The target is a DUF1902 domain-containing protein from Gammaproteobacteria, possibly a single domain of it. Our nanobody addresses a largely helical site, where acidic side chains border a hydrophobic patch.

Target sequence: MQIPTEVASSVGQPRLASVSEPRHRALTVQLTLEPQRPRSRKPHQARTVIEAHCLKPFEMEQQNNGDYHIEVPATSDEQLDEMMDDLIDETHRIASDKACWVETLITDPATGQAWD

Starting nanobody: QVQLQESGGGLVQAGGSLRLSCAASGREVINFPVGWFRQAPGKEREFVAAISYFSSRTKYVDSVKGRFTISRDNSKNTVYLEMNSLKPEDTAVYYCGASRTFSAAGENSDAVDYWGQGTQVTVSS

Co-folded model of the target and the binder:
């Protein structure tokens, strides 16, 4: 039989509920950027912005084949899904702003899940 | 933890502009969806604007649409609220709050996981 915690009310203010600790998900991001005009340097500019805004916050590492590895802290599958969909939409917006086409594919190699 | 600190508040004449900042710090600092809320004396805290993880989605309360712009710079872990054409009824303490999902951001203050300390905005007539 456990002692009720009402004694805690005489100790001080109740603590705020803490947020669940996020779990890191190791994901692969493939970015295929093409300029809307030939010989443009705009794909390099778009890639630089995407890296800084979308990927570097997740301890980005670029692989030898040009793909990216990121470590995404997420507290639930719902948050991860929403976050990855938002990331993909933003890569499209950045590419469009730089007159580029982009295909963004994110995969979780541990589960086989993909976002595009 | 995530710690949030607002800045940029002050006194401004009606019709003027201010830019608020919400800087995030701590371990596991990521681009959580962020909302701006405001509270005038004797009133409940009300939603103002929200921005998604990577900026692709935003929301605004109708009374500020066209006057306020929310934005973020994830390289600086900072969310901004640019407030133009300020009115005396915009006078309040402005708070930034971080939520785990964008779908929950801006619905009510109960969905906010982390709050800043607030910054006072006063718009004189």

Numbering runs sequentially along each chain, without an antibody scheme. Every structure and binding change we discuss is a computational prediction, not an observation.

At the start, the binder's CDR2 loop lays Phe54 against target Cys54, Phe58, Met83 and Leu87, and surrounds target Asp86 with polar contacts. CDR1 meets target Pro22 and Pro73, while the CDR3 backbone hydrogen-bonds to target Gln79 and Glu82. Each variant builds on the best design so far, and only improvements carry forward.

## Variant 1

S52K/S56K is predicted to destabilize the complex greatly. Both binder serines originally hydrogen-bond to target Asp86; with lysines, no reliable pose emerges. Despite their complementary charge, lysines may be too long here.

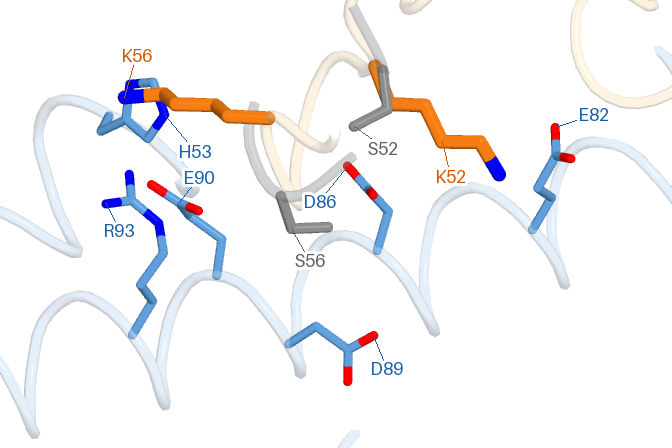
S52K/S56K on the earlier pose, with old side chains gray, new ones orange, and target His53, Glu82, Asp86, Asp89, Glu90 and Arg93 blue. Each close-up shows one of several predicted models, with close polar atoms joined by dashes; only those that persist from model to model count as bonds in the text.

## Variant 2

With R100I, predicted affinity is far lower. Binder Arg100 rests against target Val19 and makes a backbone hydrogen bond to target Gln79. Isoleucine leaves the placement uncertain, perhaps because its branched side chain disturbs CDR3.

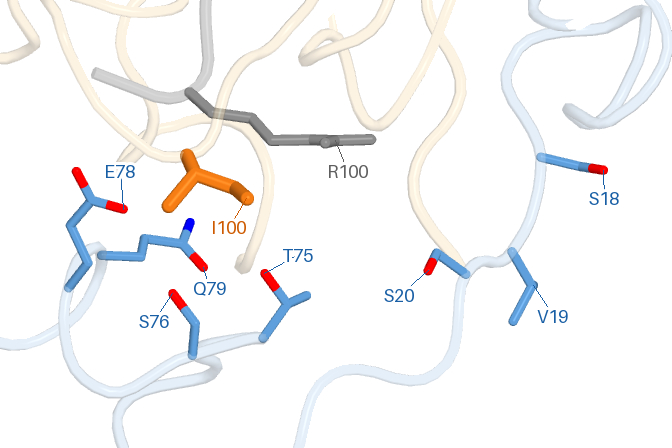
R100I among target residues including Val19, Glu78 and Gln79.

## Variant 3

Y53R/Y114R is predicted to bind much more weakly. Binder Tyr53 lies along target Gln79, Glu82, Met83 and Asp86, whereas binder Tyr114 only grazes target Val19. Losing the first ring seems the likelier cause, but there is no dependable pose to inspect.

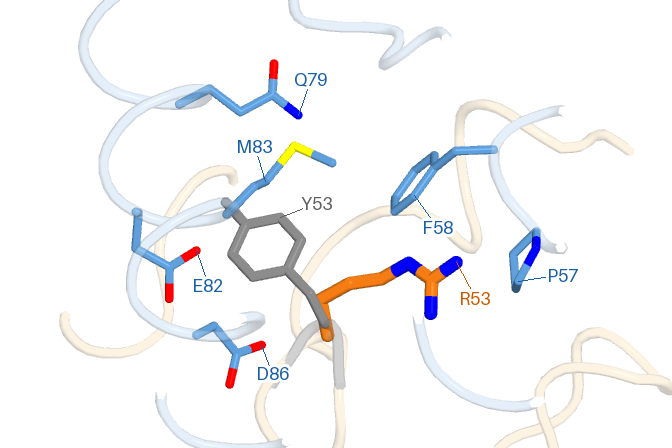
Y53R with target residues including Gln79, Glu82, Met83 and Asp86.

## Variant 4

The modelled interface deteriorates sharply with I30L/Y53N. The binder shifts, and neither new residue holds a steady contact. Position 30 loses target Pro73, and asparagine is probably too small to cover the helix as tyrosine does.

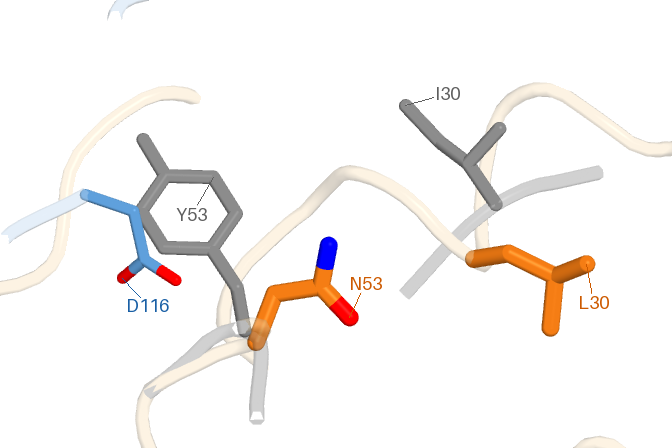
I30L/Y53N with target Asp116, the old binder overlaid on the new pose.

## Variant 5

N31F/S56A is predicted to stabilize the complex. Where binder Asn31 only brushes target Phe58, phenylalanine packs against target Pro57, Phe58 and Pro73. Binder Ala56 gives up a hydrogen bond to target Asp86, and as the pose shifts, binder Thr101 gains packing on target Glu78 and Glu82. Better hydrophobic coverage plausibly outweighs the losses, though neither swap is tested alone. Both carry forward.

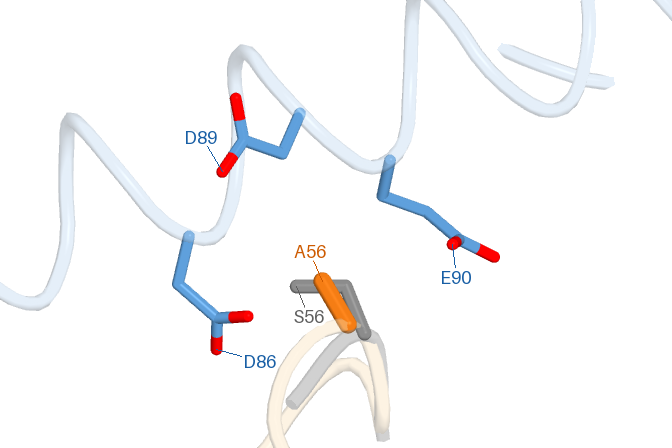
S56A with target Asp86, Asp89 and Glu90, the old binder overlaid on the new pose.

## Variant 6

S55G leaves predicted affinity about the same. Serine and glycine both merely skim target Asp86, although binder Ala56 now settles against target Asp89. Serine stays.

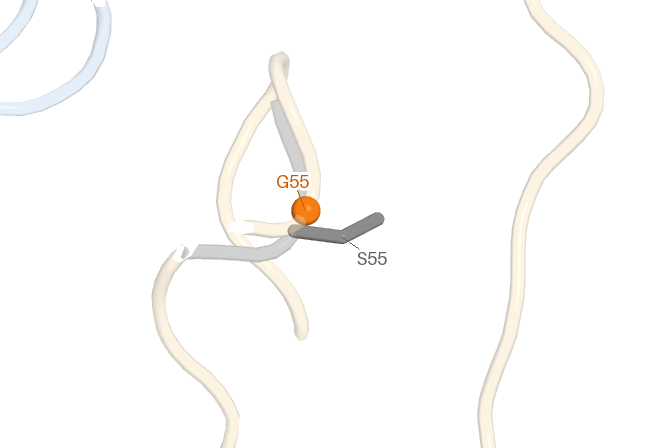
S55G, with no target residue close enough to draw.

## Variant 7

Y53W/R100E is predicted to destabilize the complex severely. Beforehand, binder Tyr53 makes a backbone hydrogen bond to target Asp86, and binder Arg100 leans on target Gln79; afterward, the binder cannot be confidently placed. Tryptophan may crowd the site, and glutamate may be repelled by its acids.

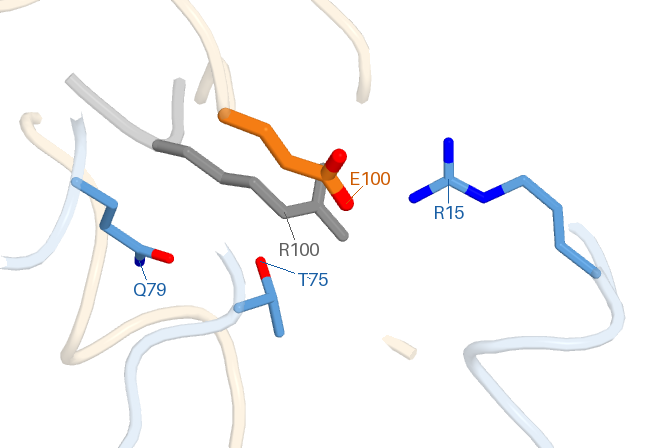
R100E on the earlier pose, with target Arg15, Thr75 and Gln79.

## Variant 8

Predicted affinity is lower for F32Y/T101S. Either ring at binder position 32 hardly reaches target Gln79. Binder Ser101 hydrogen-bonds to target Glu82 but lacks threonine's packing across target Glu78, Gln79 and Glu82, suggesting that the methyl group is useful.

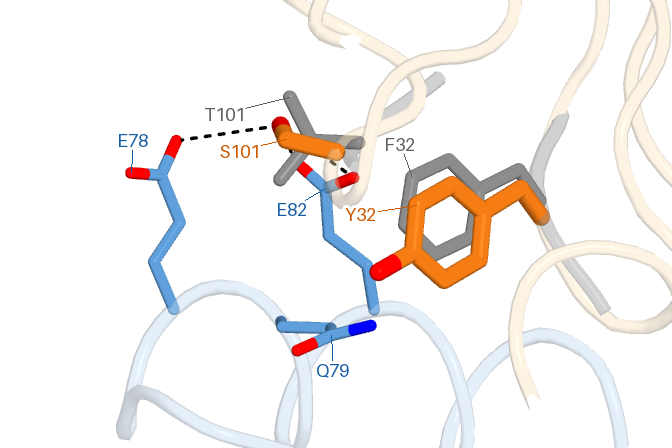
F32Y/T101S with target Glu78, Gln79 and Glu82.

## Variant 9

The modelled interface holds about level with E28N/R57Y. Binder position 28 still touches target Pro22. At binder position 57, a salt bridge to target Asp89 gives way to packing and to hydrogen bonds with target Asp89 and the Asp85 backbone, apparently an even trade. Neither swap is kept.

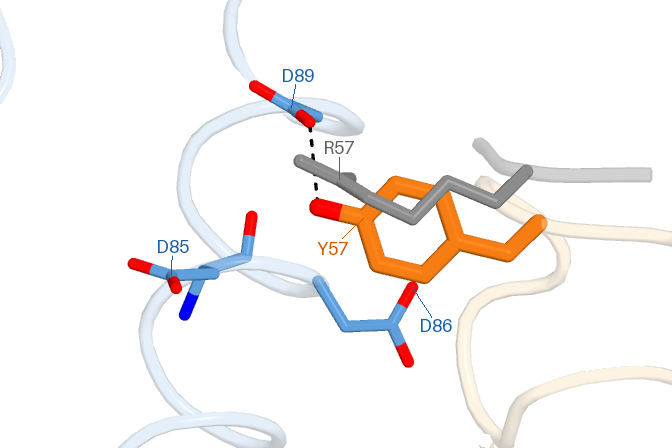
R57Y with target Asp85, Asp86 and Asp89.

## Variant 10

D110S is predicted to bind about as tightly as the best design so far. Neither side chain steadily contacts the target, and aspartate remains.

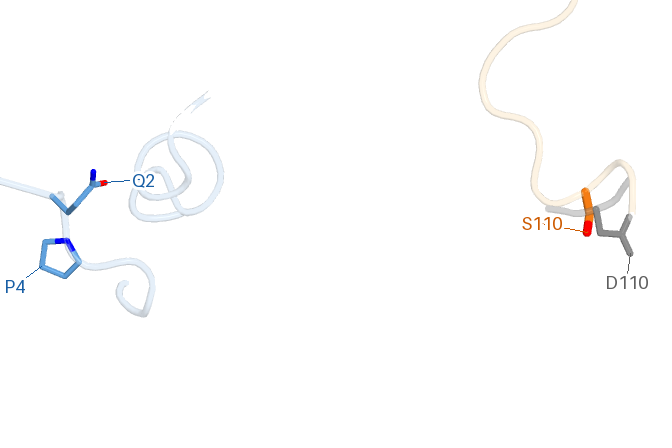
D110S with target Gln2 and Pro4.

## Variant 11

With F31L/R57K, the modelled interface improves. Binder Leu31 retains packing on target Phe58 and Pro73. Binder Lys57 forms salt bridges with target Asp86 and Asp89, where arginine by this stage reaches only the latter. In the shifted pose, binder Ser55 also hydrogen-bonds to target Asp86. Fuller pairing of that acid may explain the gain, and both swaps are kept.

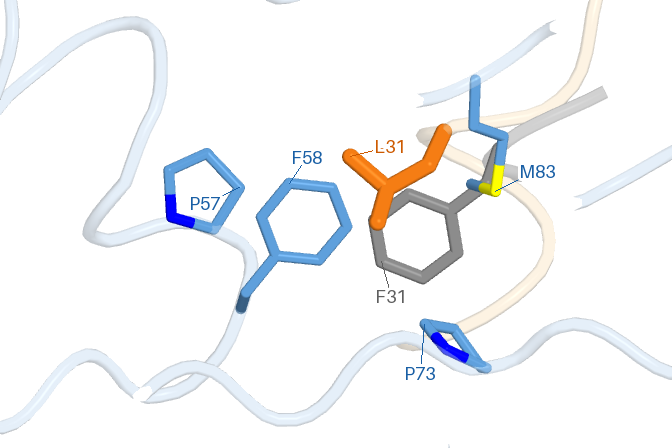
F31L with target Pro57, Phe58, Pro73 and Met83.

## Variant 12

E28Y/F54N is predicted to bind far more weakly. Binder Glu28 touches target Pro22 and Pro73, while binder Phe54 fills the patch at target Cys54, Phe58 and Leu87. The variant has no trustworthy pose. Small, polar asparagine probably suits that patch poorly, though the tyrosine may contribute.

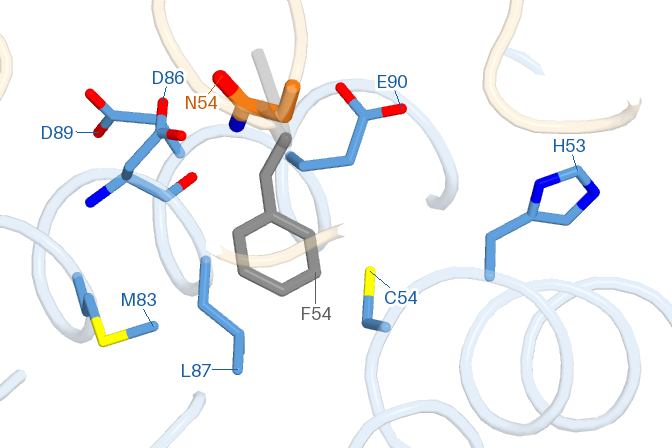
F54N on the earlier pose, with target residues including Cys54, Met83 and Leu87.

## Variant 13

Y53F lowers predicted affinity. Binder Tyr53 only grazes target Pro57 and Asp86 here, and phenylalanine actually packs against that proline. The pose moves and binder Arg100 loses its packing on target Gln79, but the contacts do not clearly explain the hydroxyl's value.

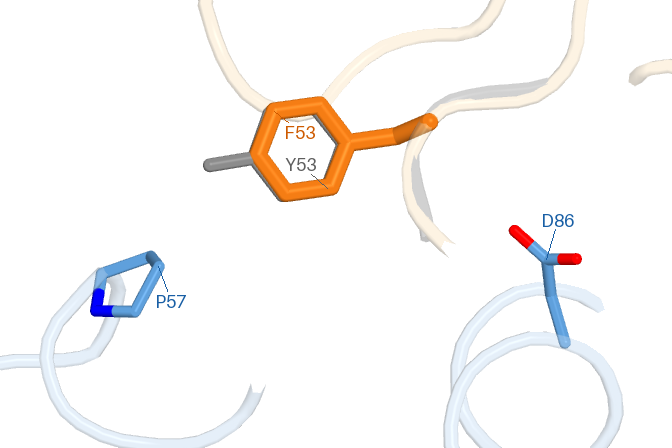
Y53F with target Pro57 and Asp86, the old binder overlaid on the new pose.

## Variant 14

The modelled interface deteriorates greatly with R100Y/F102D. Binder Tyr100 scarcely reaches target Gln79, arginine's packing partner. Binder Asp102 preserves the backbone hydrogen bond to target Glu82 but brings like charges near each other, a possible source of repulsion. As the pose shifts, binder Phe54 and Ser55 lose backbone hydrogen bonds to target Asp86.

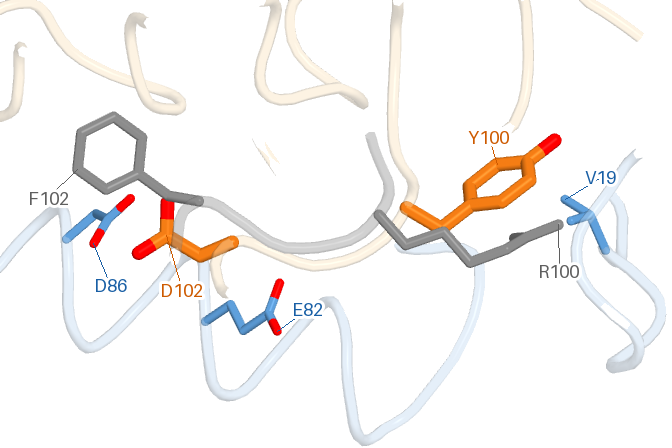
R100Y/F102D with target Val19, Glu82 and Asp86, the old binder overlaid on the new pose.

## Variant 15

S55A/T101S is predicted to destabilize the complex. Binder position 55 loses its hydrogen bonds to target Asp86, position 101 loses its packing, and binder Ser103 lets go of target Glu82. T101S again accompanies a decline, although it is not isolated.

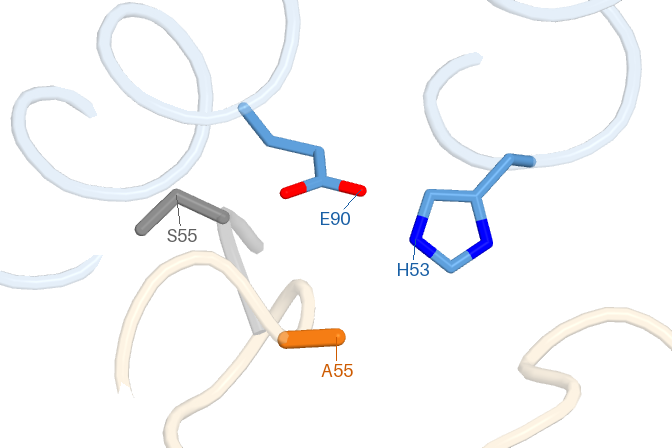
S55A with target His53 and Glu90, the old binder overlaid on the new pose.

## Variant 16

With S55G, predicted affinity is higher. Binder Gly55 exchanges serine's bonds to target Asp86 for a backbone hydrogen bond to target Arg93. The pose adjusts, sacrificing some packing elsewhere, while binder Ile30 meets target Pro22 and Pro73 and binder Tyr53 regains its hydrogen bond to target Glu82. The same swap is neutral in variant 6, so glycine's flexibility seems to help once F31L/R57K is present. It is kept.

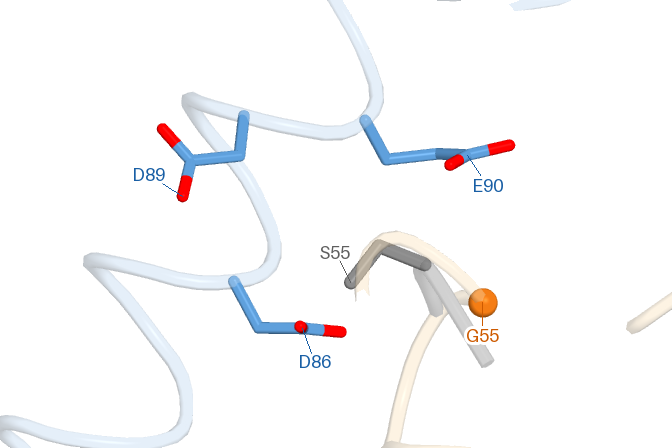
S55G with target Asp86, Asp89 and Glu90.

## What this target wants

The best design overall carries N31L/S55G/S56A/R57K and is predicted to bind far more tightly than the start, with a confidently modelled interface.

Final sequence: QVQLQESGGGLVQAGGSLRLSCAASGREVILFPVGWFRQAPGKEREFVAAISYFGAKTKYVDSVKGRFTISRDNSKNTVYLEMNSLKPEDTAVYYCGASRTFSAAGENSDAVDYWGQGTQVTVSS

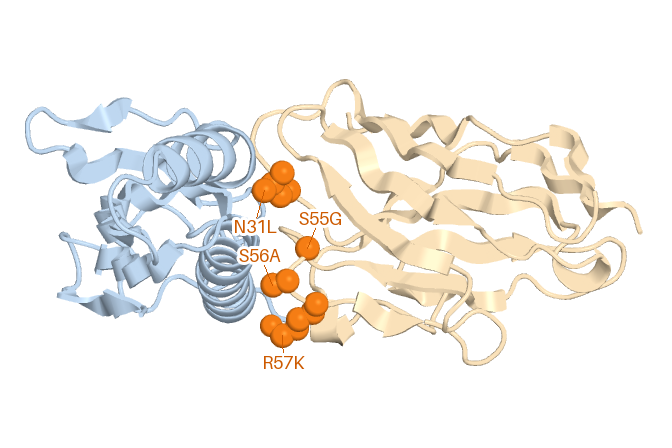
The final complex, with the target pale blue, the binder pale orange, and side chains that differ from the start as orange spheres.

The predictions favor an interface carried by CDR2. On the binder, that means aromatic Phe54 in the hydrophobic patch, Tyr53 with its hydroxyl beside target Glu82, and small, polar Ser52 and positive Lys57 pairing with target Asp86. In that setting, they favor compact Gly55 and Ala56 between them.

Around this core, they favor hydrophobic side chains at binder positions 30 and 31, covering the target's prolines and Phe58. They also favor retaining binder Arg100 and Thr101, in a loop whose backbone engages target Gln79 and Glu82.

They disfavor isoleucine at binder position 100 and phenylalanine at 53. With less certainty, because these swaps come in pairs, they also disfavor lysines at 52 and 56, polar replacements for the CDR2 rings, and new acids in CDR3. On this acidic surface, positive charge appears useful only where the side chain fits.